# A minibinder for methylated-DNA--protein-cysteine methyltransferase

The target was methylated-DNA--protein-cysteine methyltransferase from a Cloacimonadota bacterium.

Target sequence: MKFKQSLLKTDIGNLLLTFSDEGIHTIQFNAKDGDVIFEQSDKNQYVDQLEEYFLGKRKSFDFPFILVGTPFQVSVWKYIQKIPFGKTQTYKEIAEGIEHTGSSRAVGNALHVNPIPIVIPCHRVIRSDGGLGGFGGGIHLKQKLLEFEKEHV

Starting binder: SLTPEEREFLDLMMPTVYELIGRLESEKDVEHLLPKIIGTMNREAIREQLQFILEKLEEDGIKSDAQAFLAEQARFYLEIVTQ

The two are predicted to dock like this:
């Protein structure tokens, strides 16, 4: 398998995309030029769609992606894909939706280590009290993404 | 050095990586696992995690051809990220 990477500049910082012929595998927040270790590609469908997203022109993605995790984690990530741009659900609602009522902490841990944030929209999951909870790229990025989506609904 | 946010991410991710190492059945499984390690964090974090994976494989013993392939890949990428 041959991996390629794209370093994408955005209003929330630099994103490092890692992909193959099978699809996108990961997005890393706060990336630097020195983080690139595979062949760099400046033009591809992943860059194009993410640029459209950050312009507010795209609200969902249709490129392939590869999810690697435990069966529980994959069930959480597949469930949250259904949360529309500009909308949110709670950790409790996710736990109930995957038929694991009472597993809100485990849901939170799964969302925290989401390998493809933004595309798998873990930023759209919040606490029942309205608090943001955690986020793999830091809570400040989660807040920026939520504000961005609210403004572009 | 790792930020607190980077440390928290690793602390939550790496137990999953170790569980998945025990489930490896093929080189394809290893190829799918590698981006989770090397595509989600900066070079310092990647180096730390590749070293730790190699230590765990040595301690536990390599139990399959897939794990041997992972060890080979981990040594390869460890050299890349430490130059």
């Amino acid at each position: 398998m041959k991996f390629k990477q794209s370093l994408l500049k955005t209003d929330i910082g630099n994103l490092l995309l890692t992909f193959s012929d099978e699809g996108i595998h990961t997005i890393q927040f706060n990336a630097k030029d020195g983080d690139v270790i595979f062949e760099q590609s400046d033009k591809n469908q992943y860059v194009d769609q993410l640029e459209e997203y950050f312009l507010g022109k795209r609200k969902s993605f249709d490129f392939p992606f590869i999810l690697v995790g435990t069966p529980f984690q994959v069930s959480v990530w597949k469930y949250i894909q259904k949360i529309p741009f500009g909308k949110t659900q709670t950790y409790k609602e996710i736990a109930e939706g995957i038929e694991h009522t009472g597993s809100s902490r485990a849901v939170g841990n799964a969302l925290h280590v989401n390998p493809i944030p933004i595309v798998i929209p873990c930023h759209r999951v919040i606490r029942s009290d309205g608090g943001l909870g955690g986020f793999g790229g830091g809570i400040h990025l989660k807040q920026k993404l939520l504000e961005f989506e609210k403004e572009h609904v | 050095s790792l930020t607190p946010e980077e440390r928290e991410f690793l602390d939550l991710m790496m137990p999953t990586v170790y569980e998945l190492i025990g489930r490896l059945e093929s080189e394809k499984d290893v190829e799918h696992l590698l981006p989770k390690i090397i595509g989600t964090m900066n070079r310092e974090a990647i180096r730390e995690q590749l070293q730790f994976i190699l230590e765990k494989l040595e301690e536990d013993g390599i139990k399959s051809d897939a794990q041997a392939f992972l060890a080979e890949q981990a040594r390869f990428y460890l050299e890349i990220v430490t130059q």

Every structure and outcome described here was computed, and none was measured in a laboratory.

## Helix 1, helix 2 and the loop

The first candidate combined L12E, L20M and M41Q, and its predicted affinity was lower than that of the incumbent, the best design so far. In helix 1, Glu12 added a hydrogen bond to the target's His112, and Met20 reached the target's Val68 as well as Gly69. In the loop after helix 2, Gln41 kept the backbone hydrogen bond to the target's Gln28. These contacts did not explain the decline, and the starting design stayed.

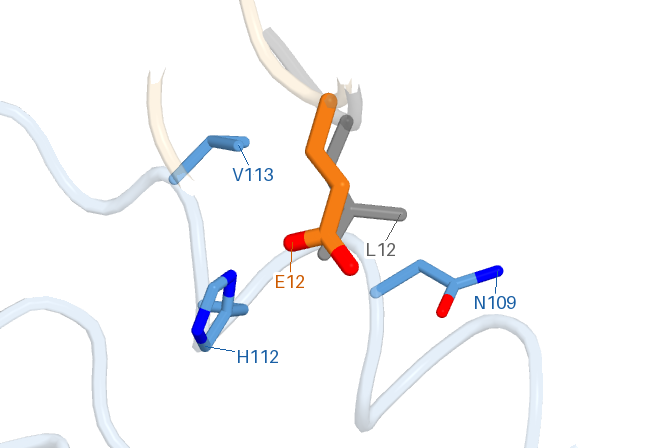
L12E beside target Asn109, His112 and Val113, with the old side chain gray, the new one orange and target residues blue. Here and below, any dashes link polar atoms that lie close in one sampled model; the text goes by what most predictions agree on, which may be fewer bonds.

All told, the candidate with K28S, E31R and L33H was predicted to bind far more weakly. It had no reliable docked structure. In the incumbent's helix 2, Lys28 formed a salt bridge with the target's Glu22, Glu31 hydrogen-bonded to the backbone of the target's Met1, and Leu33 grazed the target's Val68. Serine could not supply that salt bridge, but no single swap could be blamed.

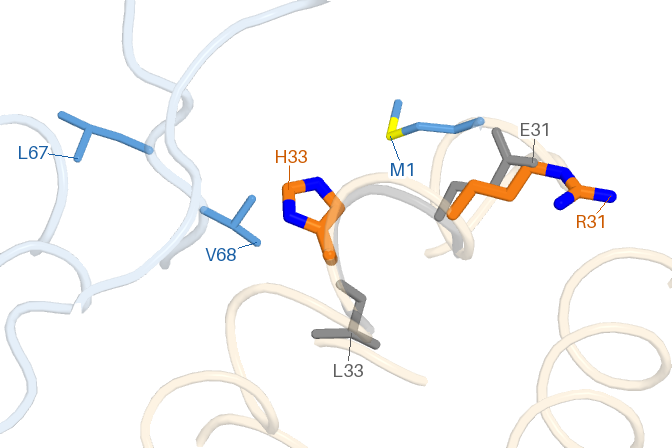
L33H and E31R on the incumbent's pose, near target Met1, Leu67 and Val68.

By the model's reckoning, T40H made a weaker binder. Thr40, in the binder's loop, had rested against the target's Thr26, and histidine kept that contact while reaching Pro115. The ring may have been too bulky for the site despite touching more of it.

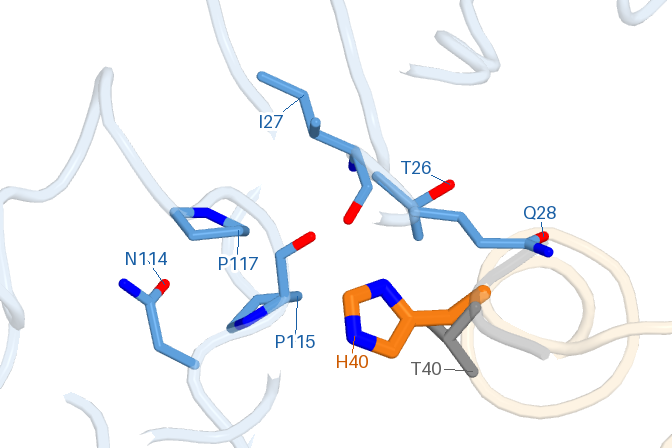
T40H among target Thr26, Gln28 and Pro115.

## Helix 2 and its neighbors

The binder bearing E31K, N42F and Y77M was expected to stick far worse than the incumbent. It could not be placed on the target with confidence. The swaps reversed the charge beside the target's Met1, put a large ring in the loop where Asn42 had skimmed the target's Gln28 and Asp35, and removed the helix 4 tyrosine that lay against the target's Phe38. Any of these could have contributed.

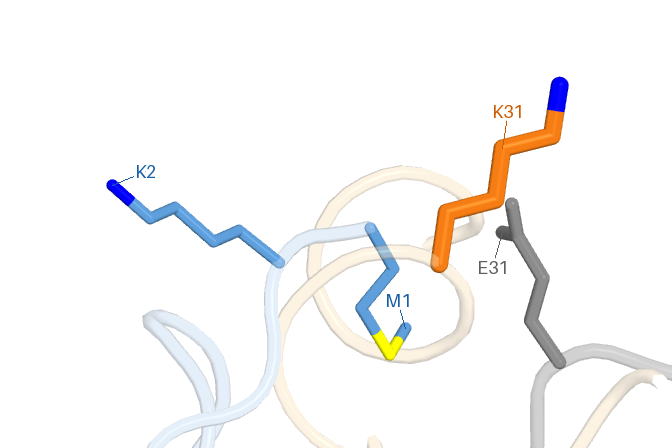
E31K on the incumbent's pose, beside target Met1 and Lys2.

With K28S, M41S and Y77I, predicted affinity fell sharply. The binding geometry became uncertain. The binder had given up both the lysine that paired with the target's Glu22 and the aromatic ring that met Phe38. Serine could in principle have kept Met41's backbone bond to the target's Gln28, though with much less side chain to pack.

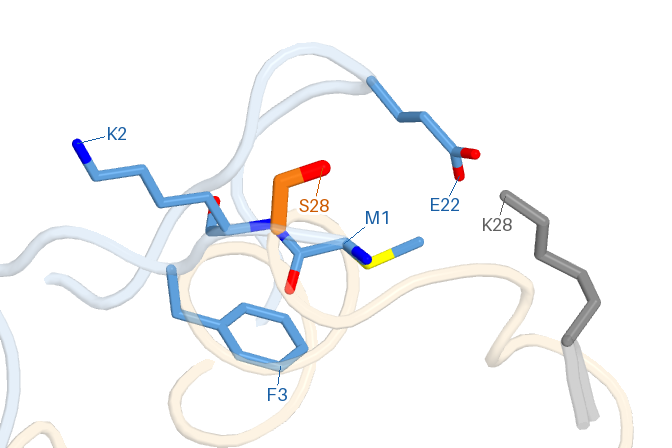
K28S on the incumbent's pose, near target Met1, Phe3 and Glu22.

The swaps H32Y, P35K and G39N brought a large drop in computed affinity. No dependable complex emerged. The binder's His32 had hydrogen-bonded to the target's Glu22, Pro35 had nestled against Phe3 and His25, and Gly39 had made a backbone bond to Thr26. Each replacement was larger, so crowding was possible, though it could not be traced to one position.

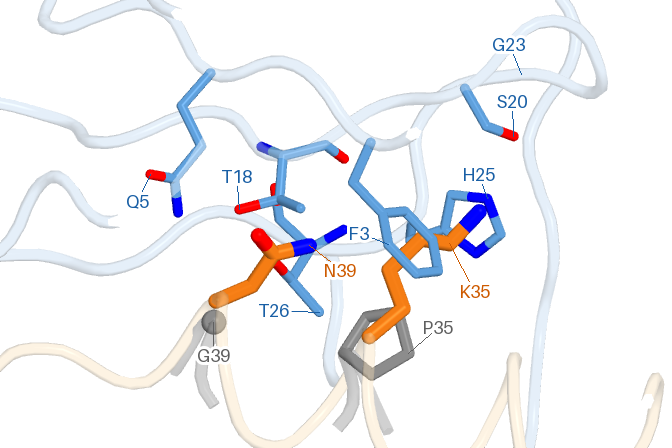
G39N and P35K on the incumbent's pose, near target Phe3, His25 and Thr26.

For L33K, predicted affinity was far below the incumbent's. The candidate lacked a credible pose, although the binder's Leu33 had only brushed the target's Val68. The leucine may have supported the binder's own fold, a role that would suit neither lysine nor the histidine tried earlier.

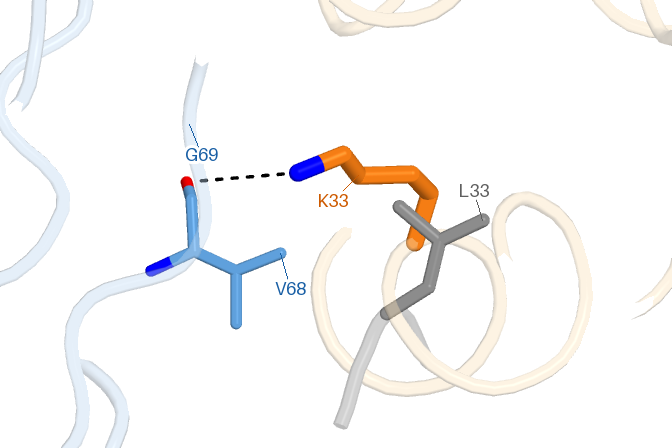
L33K near target Val68 and Gly69.

On balance, the E31P candidate was modelled as binding much more weakly. Its placement on the target was unresolved. Proline could not make the binder glutamate's hydrogen bond to the target's Met1, and, lacking a backbone amide hydrogen, it may also have distorted helix 2.

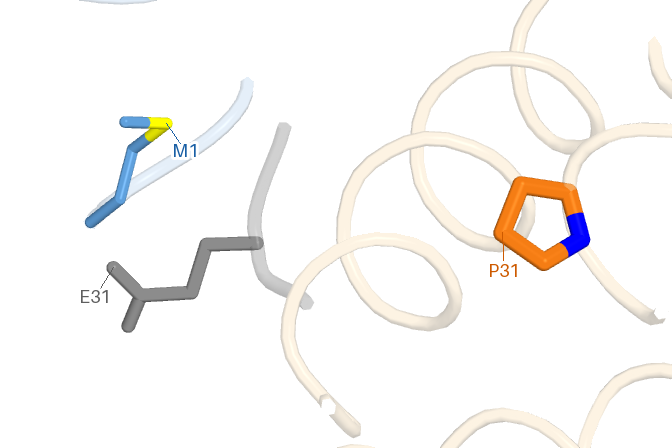
E31P on the incumbent's pose, beside target Met1.

The model judged the candidate with G39Q, R43D and Y77M a far weaker binder. It found no convincing docking arrangement. Arg43 in the binder's helix 3 had hydrogen-bonded to the backbone of the target's Gly34 and Val36, and a short, acidic aspartate could hardly do the same. The loop glycine and the ring facing the target's Phe38 were lost too, so the cause remained open.

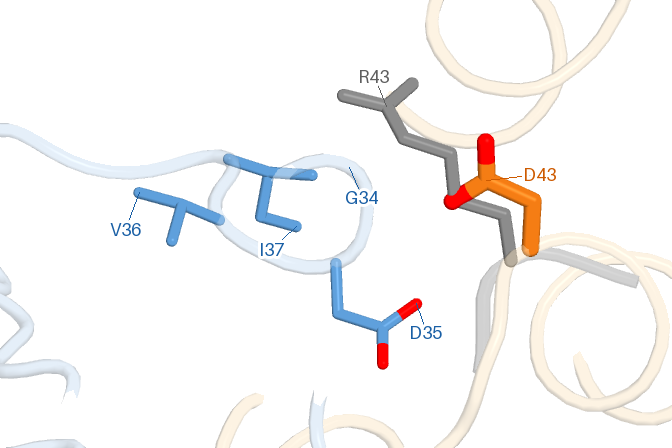
R43D on the incumbent's pose, near target Gly34, Asp35, Val36 and Ile37.

## The faces of helix 1

A binder carrying F9P, E31Y and N42G was predicted to hold the target less well. Pro9 lost phenylalanine's contact with the target's Val113, and the binder's neighboring Glu8 left the target's His112, as though proline had disturbed helix 1. Tyr31 lay against the target's Met1 and Phe3 without glutamate's hydrogen bond, while Gly42 remained marginal. The starting design was still the incumbent.

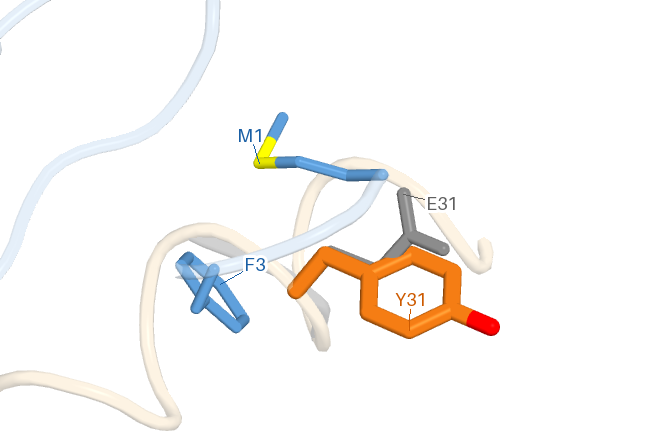
E31Y beside target Met1 and Phe3.

With M14K, predicted affinity went up, and this candidate became the incumbent. Neither methionine nor lysine touched the target steadily. Farther along helix 1, however, the binder's Glu19 and Arg23 gained contacts with the target's Thr70 and Pro71, respectively. The effect was apparently indirect, perhaps a small shift in how the helix sat.

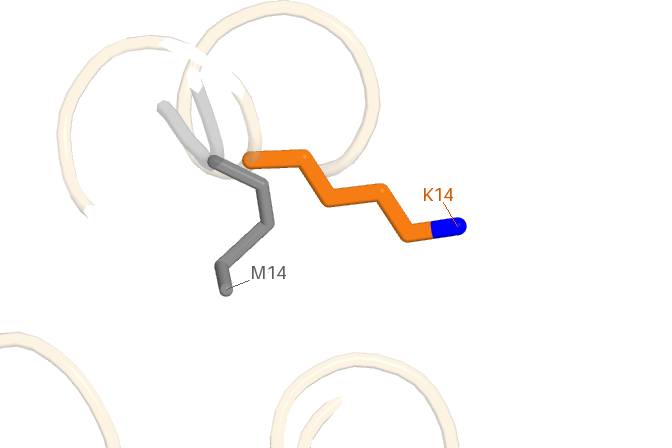
M14K, with no target residue close enough to be drawn.

## Helix 2 and the adjoining loop

The candidate with E5D, H32Y and K36M had higher computed affinity, and all three swaps were carried forward. The binder's Tyr32 kept histidine's hydrogen bond to the target's Glu22 and its contacts with Met1 and Ile66, while also packing against Glu22 and His25. Met36 gave up lysine's hydrogen bonds to the backbone of the target's Val68 and Val113, but lay against Val68 and Pro115, a nonpolar patch plausibly suited to it. Asp5, like Glu5 before it, only grazed the target's Gly138.

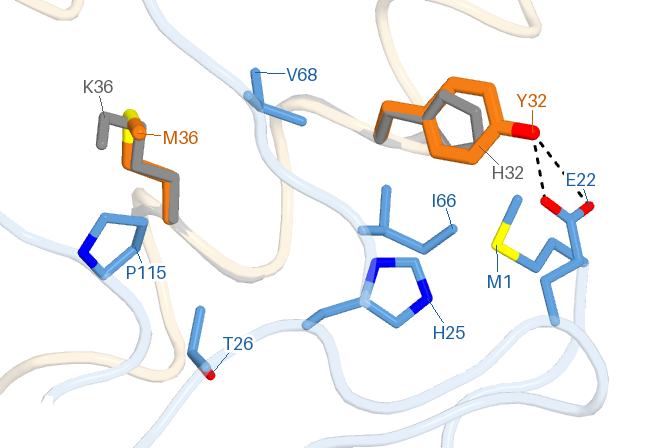
H32Y and K36M among target Met1, Glu22, His25, Ile66, Val68 and Pro115.

Overall, M41Y was predicted to weaken binding greatly. The backbone bond to the target's Gln28 survived, but the binder's Met36 left Pro115, Leu20 left Thr70, and Phe9 moved from Gly136 to Val113. Contacts gained by the binder's Met13 and Arg43 did not compensate. With glutamine and serine also appearing in poorer candidates, methionine's flexible, nonpolar chain may have suited this loop particularly well.

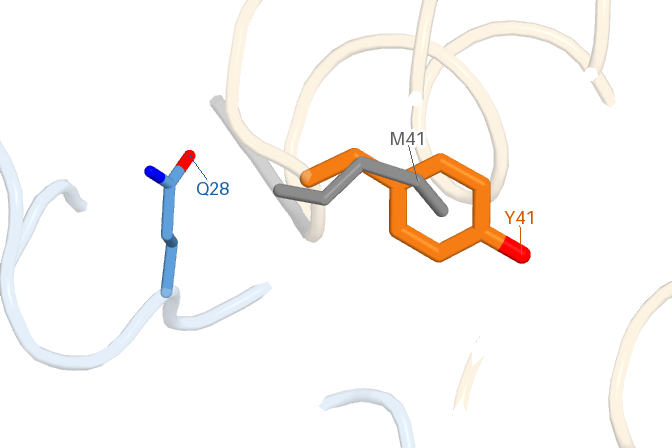
M41Y beside target Gln28.

By the model's estimate, the reversal Y32H gave about as good a binder as the incumbent, which kept its tyrosine. Histidine lost the extra packing but retained the hydrogen bond to the target's Glu22 and the contacts with Met1 and Ile66. This suggested that the preceding gain owed more to K36M or E5D, which were never separated.

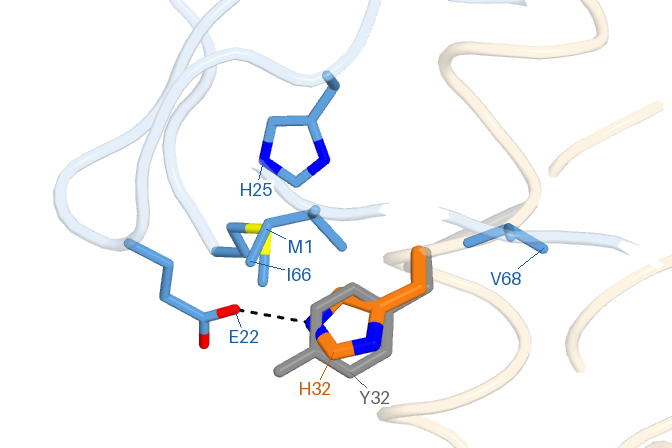
Y32H among target Met1, Glu22, His25 and Ile66.

## Around the rim

The binder bearing F9Y was expected to stick about as well as the incumbent, and the swap was not kept. Tyrosine preserved the contact with the target's Gly136 and added His112. Either aromatic ring seemed acceptable at this end of helix 1.

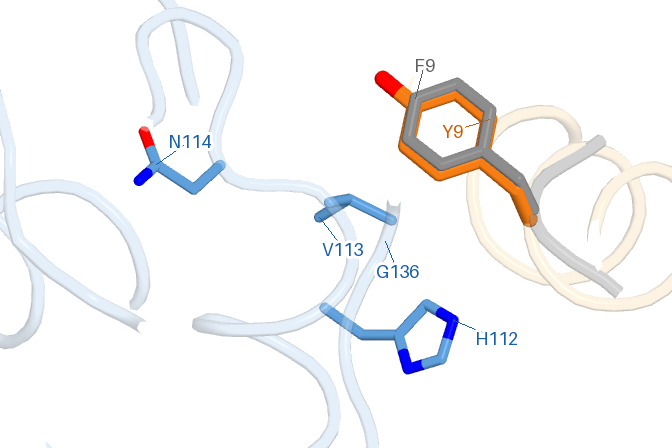
F9Y near target His112, Val113 and Gly136.

With I46L, predicted affinity stayed about the same. Leucine, in helix 3, lost isoleucine's faint contact with the target's Ile37, while the binder's Ile38 picked that residue up. The binder's Glu31 also lost its hydrogen bond to the target's Met1 at no evident net cost, so that bond was probably dispensable. The incumbent stood.

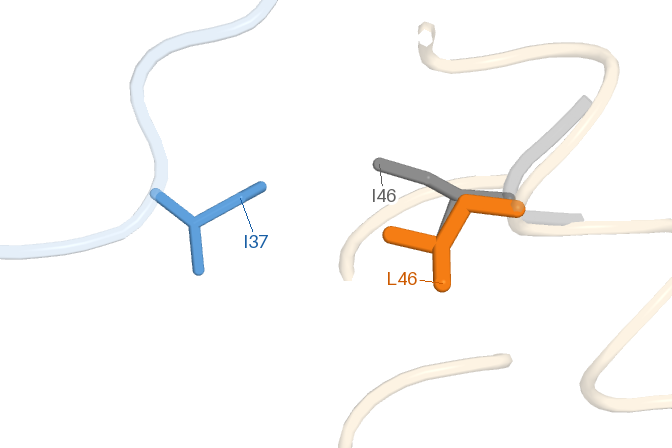
I46L near target Ile37.

The swap D65P left computed affinity essentially level and was set aside. Neither residue at this helix 4 position made lasting contact with the target. Elsewhere, the binder's Arg43 settled against the target's Gly34, and Met36 slipped off Pro115.

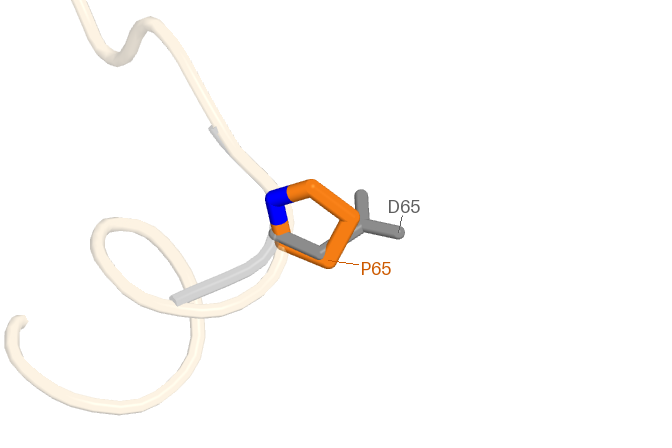
D65P, with no target residue near enough to appear.

For K28E, E31G and P35K together, predicted affinity was far lower than the incumbent's. The binder's Glu28 put a negative charge beside the target's Glu22, probably turning a salt bridge into repulsion. Gly31 lost hold of the target's Met1, and Lys35 kept Phe3 but traded His25 for Phe38. The charge reversal was a plausible culprit, though it was not tested alone.

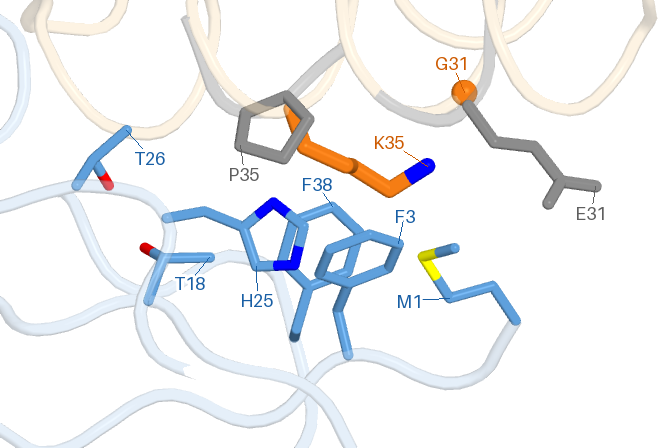
P35K and E31G near target Met1, Phe3, His25 and Phe38.

All told, the E19G candidate was predicted to bind about as strongly as the incumbent, which remained in place. Glycine gave up the contact with the target's Thr70, suggesting that this contact had contributed little to the gain from M14K.

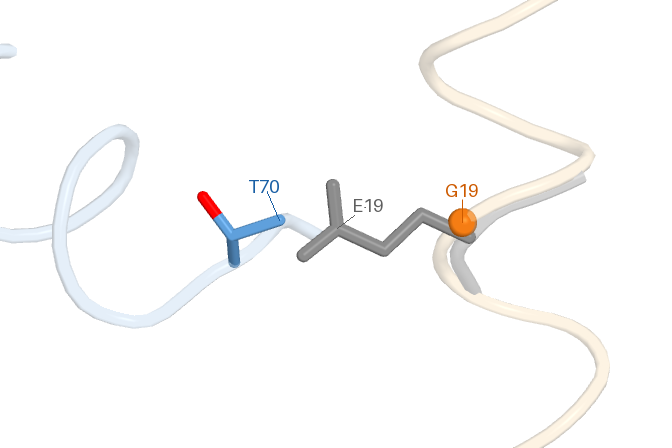
E19G beside target Thr70.

## What the target wants

The best design carried E5D, M14K, H32Y and K36M. It had a confidently modelled interface and was predicted to bind far better than the starting design.

Final binder: SLTPDEREFLDLMKPTVYELIGRLESEKDVEYLLPMIIGTMNREAIREQLQFILEKLEEDGIKSDAQAFLAEQARFYLEIVTQ

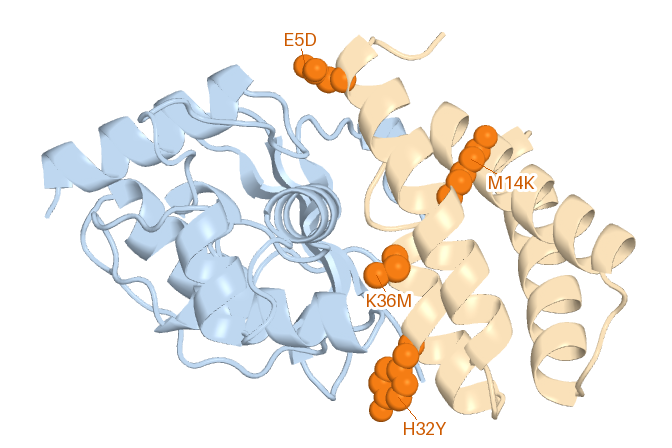
The final complex, with the target pale blue, the binder pale orange and the changed side chains as orange spheres.

The predictions favored an interface centered on the binder's helix 2 and following loop. There, positively charged Lys28 and a hydrogen-bonding ring at 32, either histidine or tyrosine, met the target's Glu22. Compact Pro35 fitted against Phe3 and His25, and nonpolar Met36 lay on Val68. Gly39, a small Thr40 and Met41 ran alongside the target's Thr26 and Gln28. Beyond them, Arg43 bonded to the target's backbone and aromatic Tyr77 covered Phe38. Support for positions 28, 35, 36, 39, 43 and 77 came only from combined swaps.

In helix 1, the predictions favored keeping an aromatic ring at 9 and lysine at 14, with Leu12 and Leu20 facing the target's His112 and Gly69. Positions 19, 46 and 65 tolerated the swaps tried. The changes to avoid were proline at 31, lysine at 33, bulky rings at 40 or 41 and, less certainly, proline at 9 or a negative charge at 28.